# Binding a strand edge on a bacterial Clan AA aspartic protease

This site on a bacterial Clan AA aspartic protease posed a mixed chemical problem. Its strands offered backbone hydrogen bonds and hydrophobic side chains, but acidic and basic residues lay close together around them, so a charge that suited one neighbor could repel the next.

Target: MQGIIDKNLVPKIQGVFVVGRKNWIPLDTVLDTGFNDEFCLPRKYFDECDLRFVGTDKYVLANGATVTEAIYLGTIVIDNTLLTALVSLTDDHKALIGTRLLDGKIATLDFKTYEVIVEE

Starting antibody Fv: VH: QVQLVQSGAEVKKPGASVKVSCKASGYTFTSYVINWVRQAPGQGLEWMGWIYPNRGRTNYAQKVQGRVTMTADTSTSTAYMDLRSLRSDDTAVYYCARQDSFGSSSSSTFKSVWGQGTTVTVSS VL: DIVMTQTPLSLSVTPGQPASISCKSSQSLDHEGGITLLYWYLQKPGQPPQLLIYEASNRYSGVPDRFSGSGSGTDFTLKISRVEAEDVGIYYCMQALEHPRTFGQGTKVEIK

Predicted complex (target, then binder):
Amino acid sequence: MQGIIDKNLVPKIQGVFVVGRKNWIPLDTVLDTGFNDEFCLPRKYFDECDLRFVGTDKYVLANGATVTEAIYLGTIVIDNTLLTALVSLTDDHKALIGTRLLDGKIATLDFKTYEVIVEE
Amino acid sequence: QVQLVQSGAEVKKPGASVKVSCKASGYTFTSYVINWVRQAPGQGLEWMGWIYPNRGRTNYAQKVQGRVTMTADTSTSTAYMDLRSLRSDDTAVYYCARQDSFGSSSSSTFKSVWGQGTTVTVSS
Amino acid sequence: DIVMTQTPLSLSVTPGQPASISCKSSQSLDHEGGITLLYWYLQKPGQPPQLLIYEASNRYSGVPDRFSGSGSGTDFTLKISRVEAEDVGIYYCMQALEHPRTFGQGTKVEIK
């Protein structure tokens, strides 16, 4: 995976898509080390994709509140390669790559050159 | 042909552990979640949890949380359920089942696949 | 947890006659996209459960059209228009909306 650190200092991965029923949908995608699952998809794309419902999971927020979140299986494209992944939904317009997709890899965030590189 | 084949029956004493295997064939193992469901003698069905084999993500029913570990070996297309600190009320038939496909637009190929079941008897 | 309540728990039916099984959930099973996450299974003696109806009303592949499912929200019904000998077993409703997934108590269907 390759990408950039944008002008707001957000690490982004380029060339990420979700596979929709008609086409690949390009995603504005953040590499988020605080997201400890696989992938998070903007909800606005839900009806364009064949996401397979898996179930729910519960998370406890920093303020002690519990959030119940739906989990799906979907297909994303990274490095022109199809990847079946666990997908949750967000009301934000940005997608997330979480740490479960980084496990076993080396992620380099270079805030001098503004490059993001994820290597095997 | 899509198939799940489970390991054979087991007899255990209280406090022991059991590991049930579930070998998948006829489909892409890493594209589906595997659920584990058990059934005590003369009782209904009880969901235990699921695993996504590709990267090992799990979700466990609270009733067995802390005693169960679900794993998968993608090189052999085999899922495992390890239940520890066995009690007599863990006596049941244990099933693995491939997660049914659900979609926002519904797929034309909905397929339900269950293993044959593995009887685990816990007696002192 | 979502509680699933089946009635009746036992049913004895003359061959060729209709049967009806009720399933009620403790909360709505309606999900996004107009999908209701309610499933009906038949467990024949000595066999694993087999799917009959998915998403409240859709017959699974190979299921005879004498089986029909209906309902939404919290109230669901499985109907068998003409019970046959091969229909003997225990019928379960299941919700797939929330974890833990939960089943009804089962309805045992027997032939008179």

All structures and binding outcomes here were predicted from modeled complexes, not measured. Numbering is sequential along each chain, and binder residues are marked VH or VL. Each mutant was built on, and compared with, the best design so far, the incumbent.

## CDR-H3 and the CDR-H2 arginines

With VH S101L + S104T, the predicted interaction gained strength over the starting design. VH Ser101 had only grazed target Arg52, whereas leucine packed against target Phe53 and Val54. VH Thr104 kept the serine's contacts with target Phe46 and the Cys49 backbone, adding hydrogen bonds to Arg21 and the Leu51 backbone. Either the hydrophobic packing or the richer polar network could have been responsible. Both mutations were carried forward.

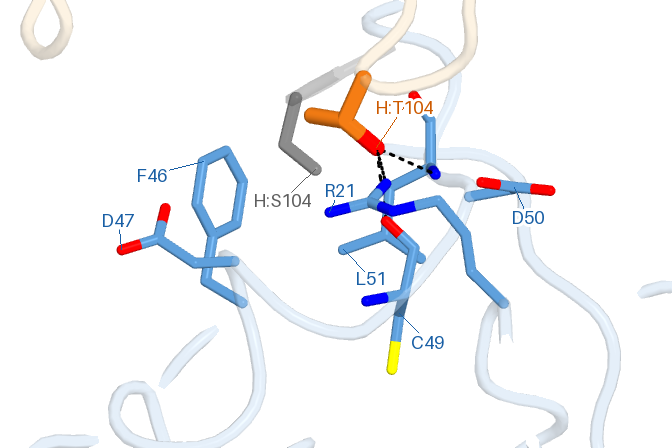
VH S104T near target Arg21, Phe46, Cys49 and Leu51, with the old side chain gray, the new one orange and target residues blue. These views use one predicted model apiece and draw its polar contacts as dashes; only those that persist from model to model count as bonds in the text.

Relative to the incumbent, VH Y32L + R55H made a far poorer predicted binder. VH Tyr32 had rested against target Arg52, while VH Arg55 had formed a salt bridge with target Glu38, packed on Leu101 and hydrogen-bonded to the Thr84 backbone. Histidine is shorter and mostly neutral, so it probably could not do the same. However, the mutant could not be placed reliably, and neither mutation could be singled out.

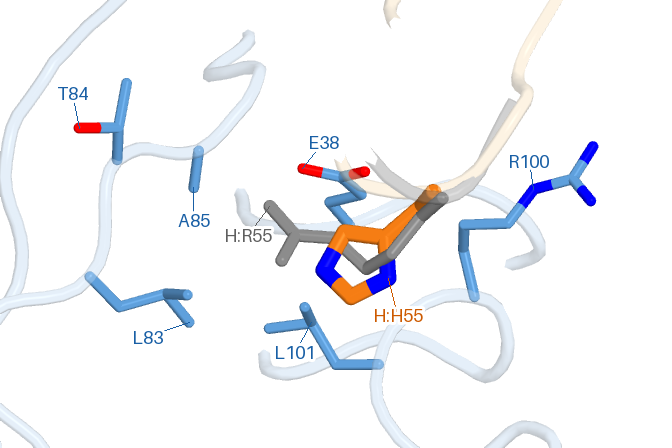
VH R55H near target Glu38, Thr84 and Leu101.

Carrying VH R57H, the binder was impaired in predicted binding. The arginine had bridged target Asp37 and Asp57, despite lying near the like charge of Arg100. Histidine still packed on target Leu86 and Arg100, and even hydrogen-bonded to the latter, but both salt bridges vanished, as did VH Trp50's packing on target Val54. Pairing with the acids apparently mattered more than relieving the repulsion.

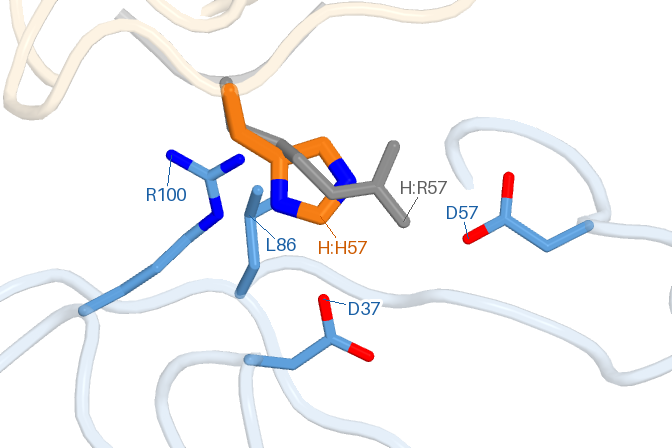
VH R57H among target Asp37, Asp57, Leu86 and Arg100.

## Around target Arg52 and Phe53

Given VH G103S, the binder was expected to bind more strongly, and this mutant became the incumbent. Glycine had scarcely reached target Leu51 and Arg52; serine packed on Arg52, although VH Asn59 lost a hydrogen bond to the target Thr56 backbone. The new packing faded in later models, so restraining a flexible loop may also have contributed.

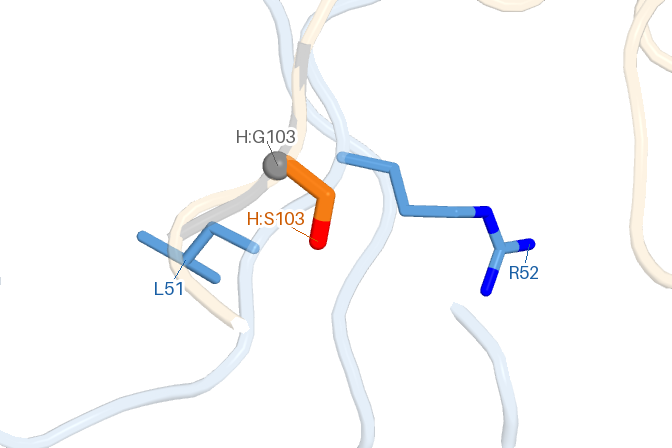
VH G103S beside target Leu51 and Arg52.

VH Y32I + VL A96L + VL E98V seemed to diminish predicted affinity sharply. The mutant removed the VH Tyr32 ring from target Arg52 and changed two VL residues that had only brushed target Phe53, Thr56 and Lys58. No trustworthy complex emerged, leaving the cause uncertain, though an aliphatic residue at VH 32 had again accompanied a large loss.

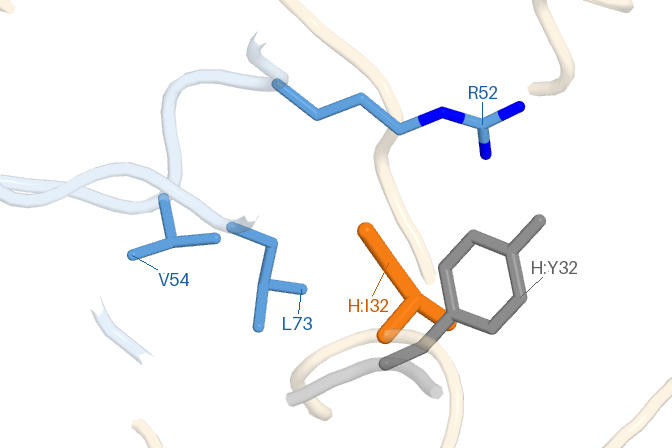
VH Y32I near target Arg52, Val54 and Leu73.

Modeling suggested that VH S31D + VH N54A + VL H31F enhanced recognition of the target. VH Asp31 kept the backbone hydrogen bond to target Arg52 and added packing and a hydrogen bond with Thr84. VH Asn54 had hardly touched that threonine, and alanine made no consistent contact. At VL 31, a hydrogen bond to target Tyr72 gave way to packing on Phe53, a natural partner for another aromatic ring. All three were carried forward, their individual contributions unresolved.

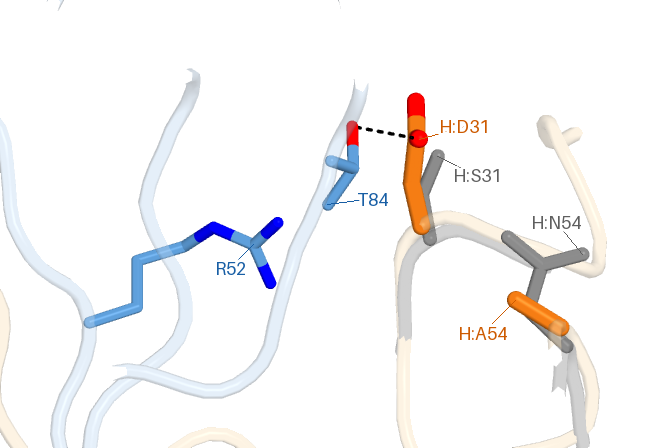
VH S31D + N54A near target Arg52 and Thr84.

## Along CDR-H3

The modeled interaction of the VH L101R mutant lost much of the incumbent's strength. Arginine gave up leucine's packing on target Phe53 and Val54, gaining a salt bridge with Asp50 but pressing against the positive Arg52. VH Gln99 picked up contacts with the target strand, while VH Asp31, Tyr32 and Thr104 each lost one. The salt bridge was evidently poor compensation for lost hydrophobic packing and a nearby like charge.

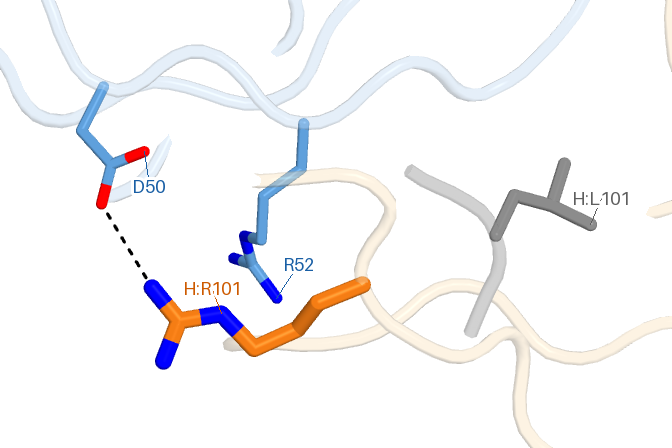
VH L101R near target Asp50 and Arg52, with the old binder laid onto the new pose.

Compared with the incumbent, VH W50L + T104Y was predicted to be a much poorer binder. VH Trp50 had covered target Val54 and Leu86, but leucine only skimmed Val54. VH Tyr104 still packed on target Phe46, yet made none of threonine's hydrogen bonds, perhaps because its ring was too bulky for that spot. Either loss could have hurt.

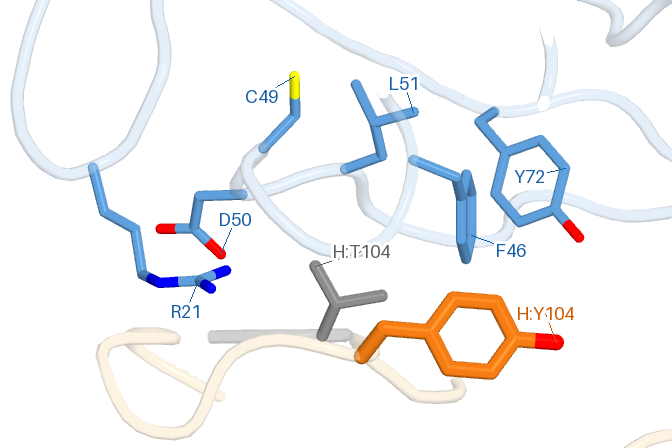
VH T104Y near target Arg21, Phe46, Cys49 and Leu51.

Carrying VH S103T, the binder was essentially unchanged in predicted binding. Serine by then made only glancing contact with target Leu51 and Arg52, and threonine added a hydrogen bond to the Leu51 backbone. Either small hydroxyl residue appeared adequate, and serine stayed.

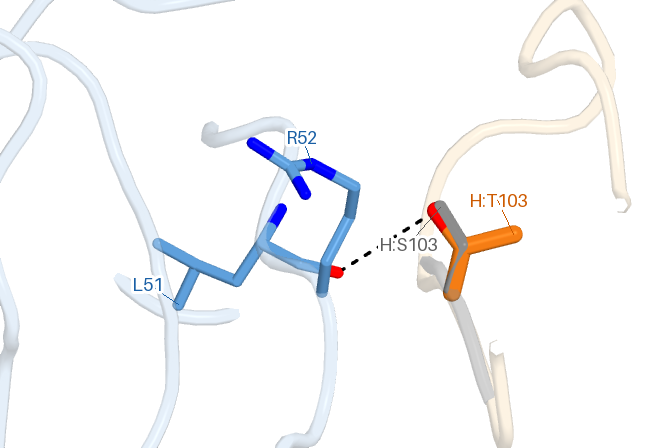
VH S103T beside target Leu51 and Arg52.

## The aromatic contacts

With VH Y32W + VL E98W, the binder was expected to bind about as strongly, so the incumbent stood. VH Trp32 packed on target Arg52 as tyrosine had, consistent with a preference for a flat ring against arginine. VL Trp98 gave up a salt bridge to target Lys58 and made little contact, while VH Trp50 gained packing on target Ile71. The bridge was either dispensable or compensated.

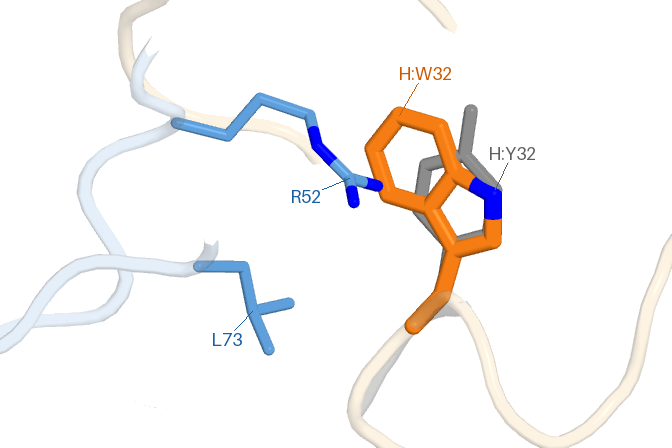
VH Y32W near target Arg52 and Leu73.

VH F102Y seemed to leave predicted affinity intact and was not adopted. Both rings packed on target Phe53, and both residues made the same backbone-to-backbone hydrogen bond with it. The added hydroxyl found no target partner.

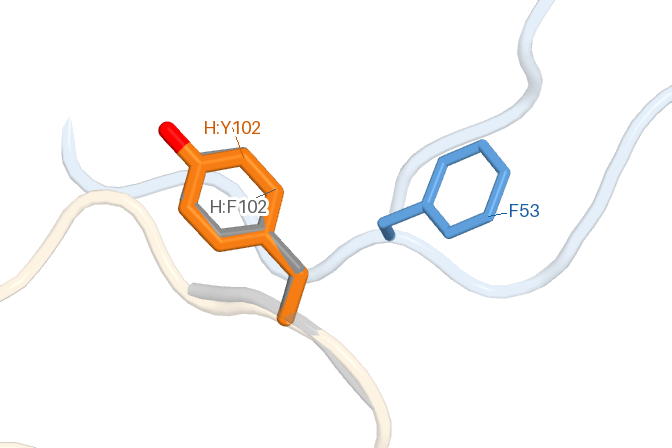
VH F102Y beside target Phe53.

The model suggested that VH N59T + VH L101F + VL F31Y had little effect on recognition. VH Thr59 kept the hydrogen bond to target Asp57 and added packing. VH Phe101 retained leucine's contact with target Phe53 but not Val54, while VL Tyr31 stayed on Phe53 and hydrogen-bonded to Tyr72. Gains and losses may have canceled, and the incumbent remained.

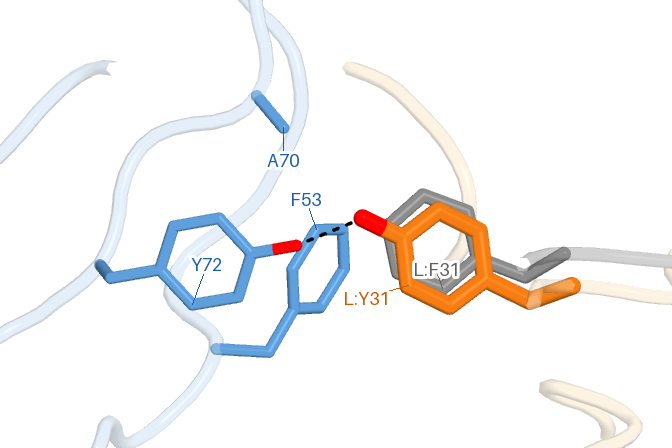
VL F31Y near target Phe53, Ala70 and Tyr72.

## The target's Asp50 loop and CDR-H2

The predicted interaction of the VH T104D mutant lost strength against the incumbent. Aspartate kept a hydrogen bond to the target Leu51 backbone, but lost threonine's contacts with Arg21, Phe46 and Cys49 and sat against the negative Asp50. VH Phe102 also lost its backbone bond to target Phe53, suggesting that repulsion had disturbed the loop.

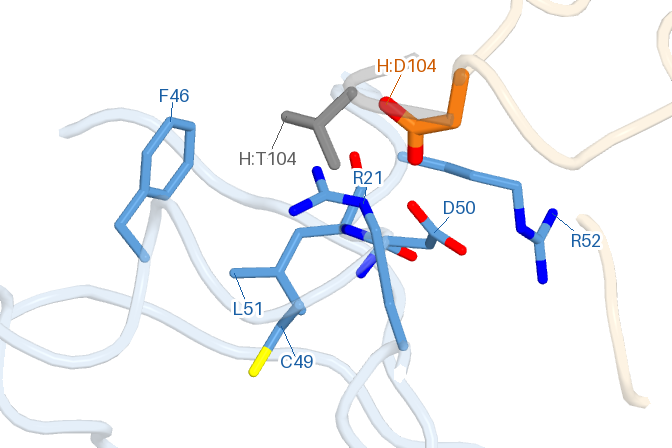
VH T104D near target Arg21, Phe46, Asp50 and Leu51.

Relative to the incumbent, VH W50F + R55I made a far weaker predicted binder. It shrank the ring covering target Val54 and Leu86, and isoleucine could not reproduce arginine's salt bridge to target Glu38 or its hydrogen bond to Thr84. These explanations remained tentative because the model found no dependable binding arrangement.

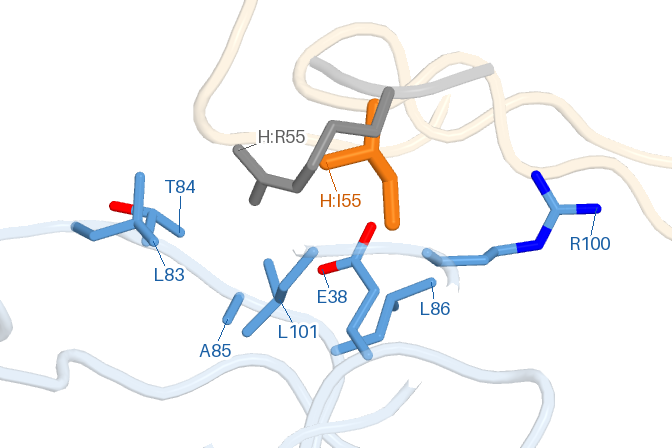
VH R55I near target Glu38, Leu83, Thr84 and Leu101, with the mutant laid onto the earlier design's pose.

With VH S105N, computed binding was about the same, and serine was retained. Asparagine kept the packing on target Asp50 and added a hydrogen bond to it. Elsewhere VL Glu32 lost its salt bridge to target Arg43, possibly offsetting the gain.

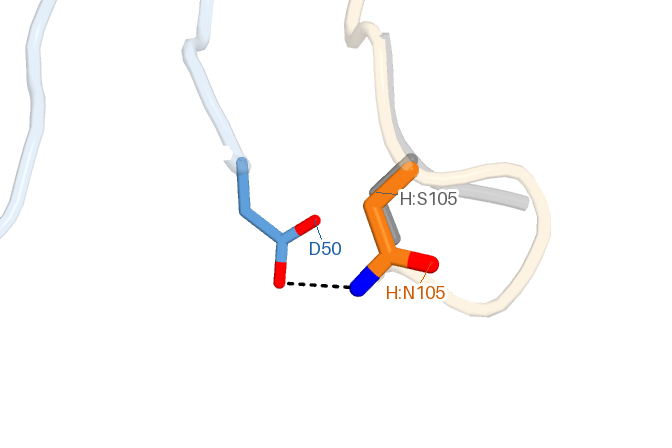
VH S105N beside target Asp50.

Given VH D31T + W50I, the binder was predicted to bind less strongly. VH Thr31 kept the backbone bond to target Arg52 and the packing on Thr84, but lost the hydrogen bond to Thr84. VH Ile50 left target Leu86 and scarcely reached Val54. New hydrogen bonds to the target backbone elsewhere apparently did not make up the difference.

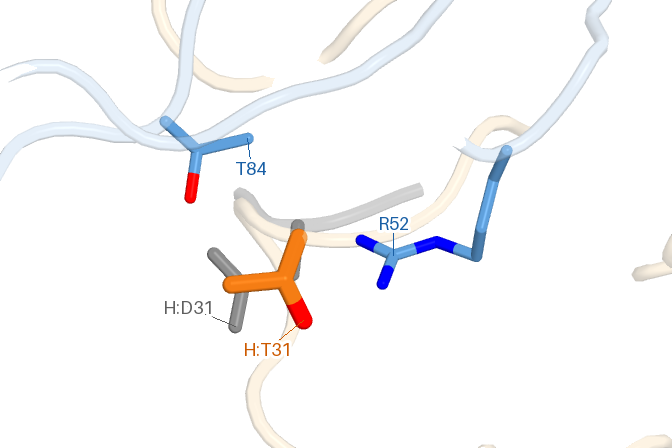
VH D31T near target Arg52 and Thr84.

## What this target wants

The best design carried VH S31D + N54A + S101L + G103S + S104T and VL H31F. It had a confidently modeled interface and was predicted to bind far better than the starting Fv.

Final design: VH: QVQLVQSGAEVKKPGASVKVSCKASGYTFTDYVINWVRQAPGQGLEWMGWIYPARGRTNYAQKVQGRVTMTADTSTSTAYMDLRSLRSDDTAVYYCARQDLFSTSSSSTFKSVWGQGTTVTVSS VL: DIVMTQTPLSLSVTPGQPASISCKSSQSLDFEGGITLLYWYLQKPGQPPQLLIYEASNRYSGVPDRFSGSGSGTDFTLKISRVEAEDVGIYYCMQALEHPRTFGQGTKVEIK

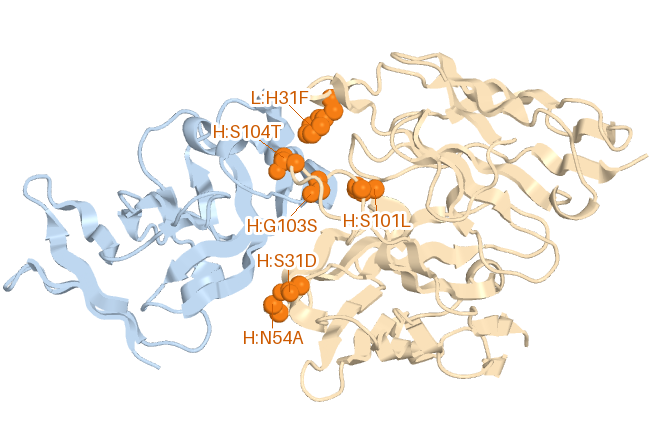
The final complex, with the target pale blue, the binder pale orange and side chains that differ from the start as orange spheres.

The predictions favored hydrophobic cover for target Phe53 and Val54, with leucine at VH 101 and aromatic rings at VH 102 and VL 31. Around that patch they favored small, neutral hydroxyl residues at VH 103 and 104, and arginine at VH 57 to pair with target Asp37 and Asp57.

The evidence was less direct for aspartate at VH 31, an aromatic residue at VH 32, tryptophan at VH 50 and arginine at VH 55, because those positions changed only alongside others. The clearest things to avoid were a positive charge at VH 101, beside target Arg52, and a negative charge at VH 104, beside target Asp50. Extra hydrogen bonds alone did not reliably improve predicted binding.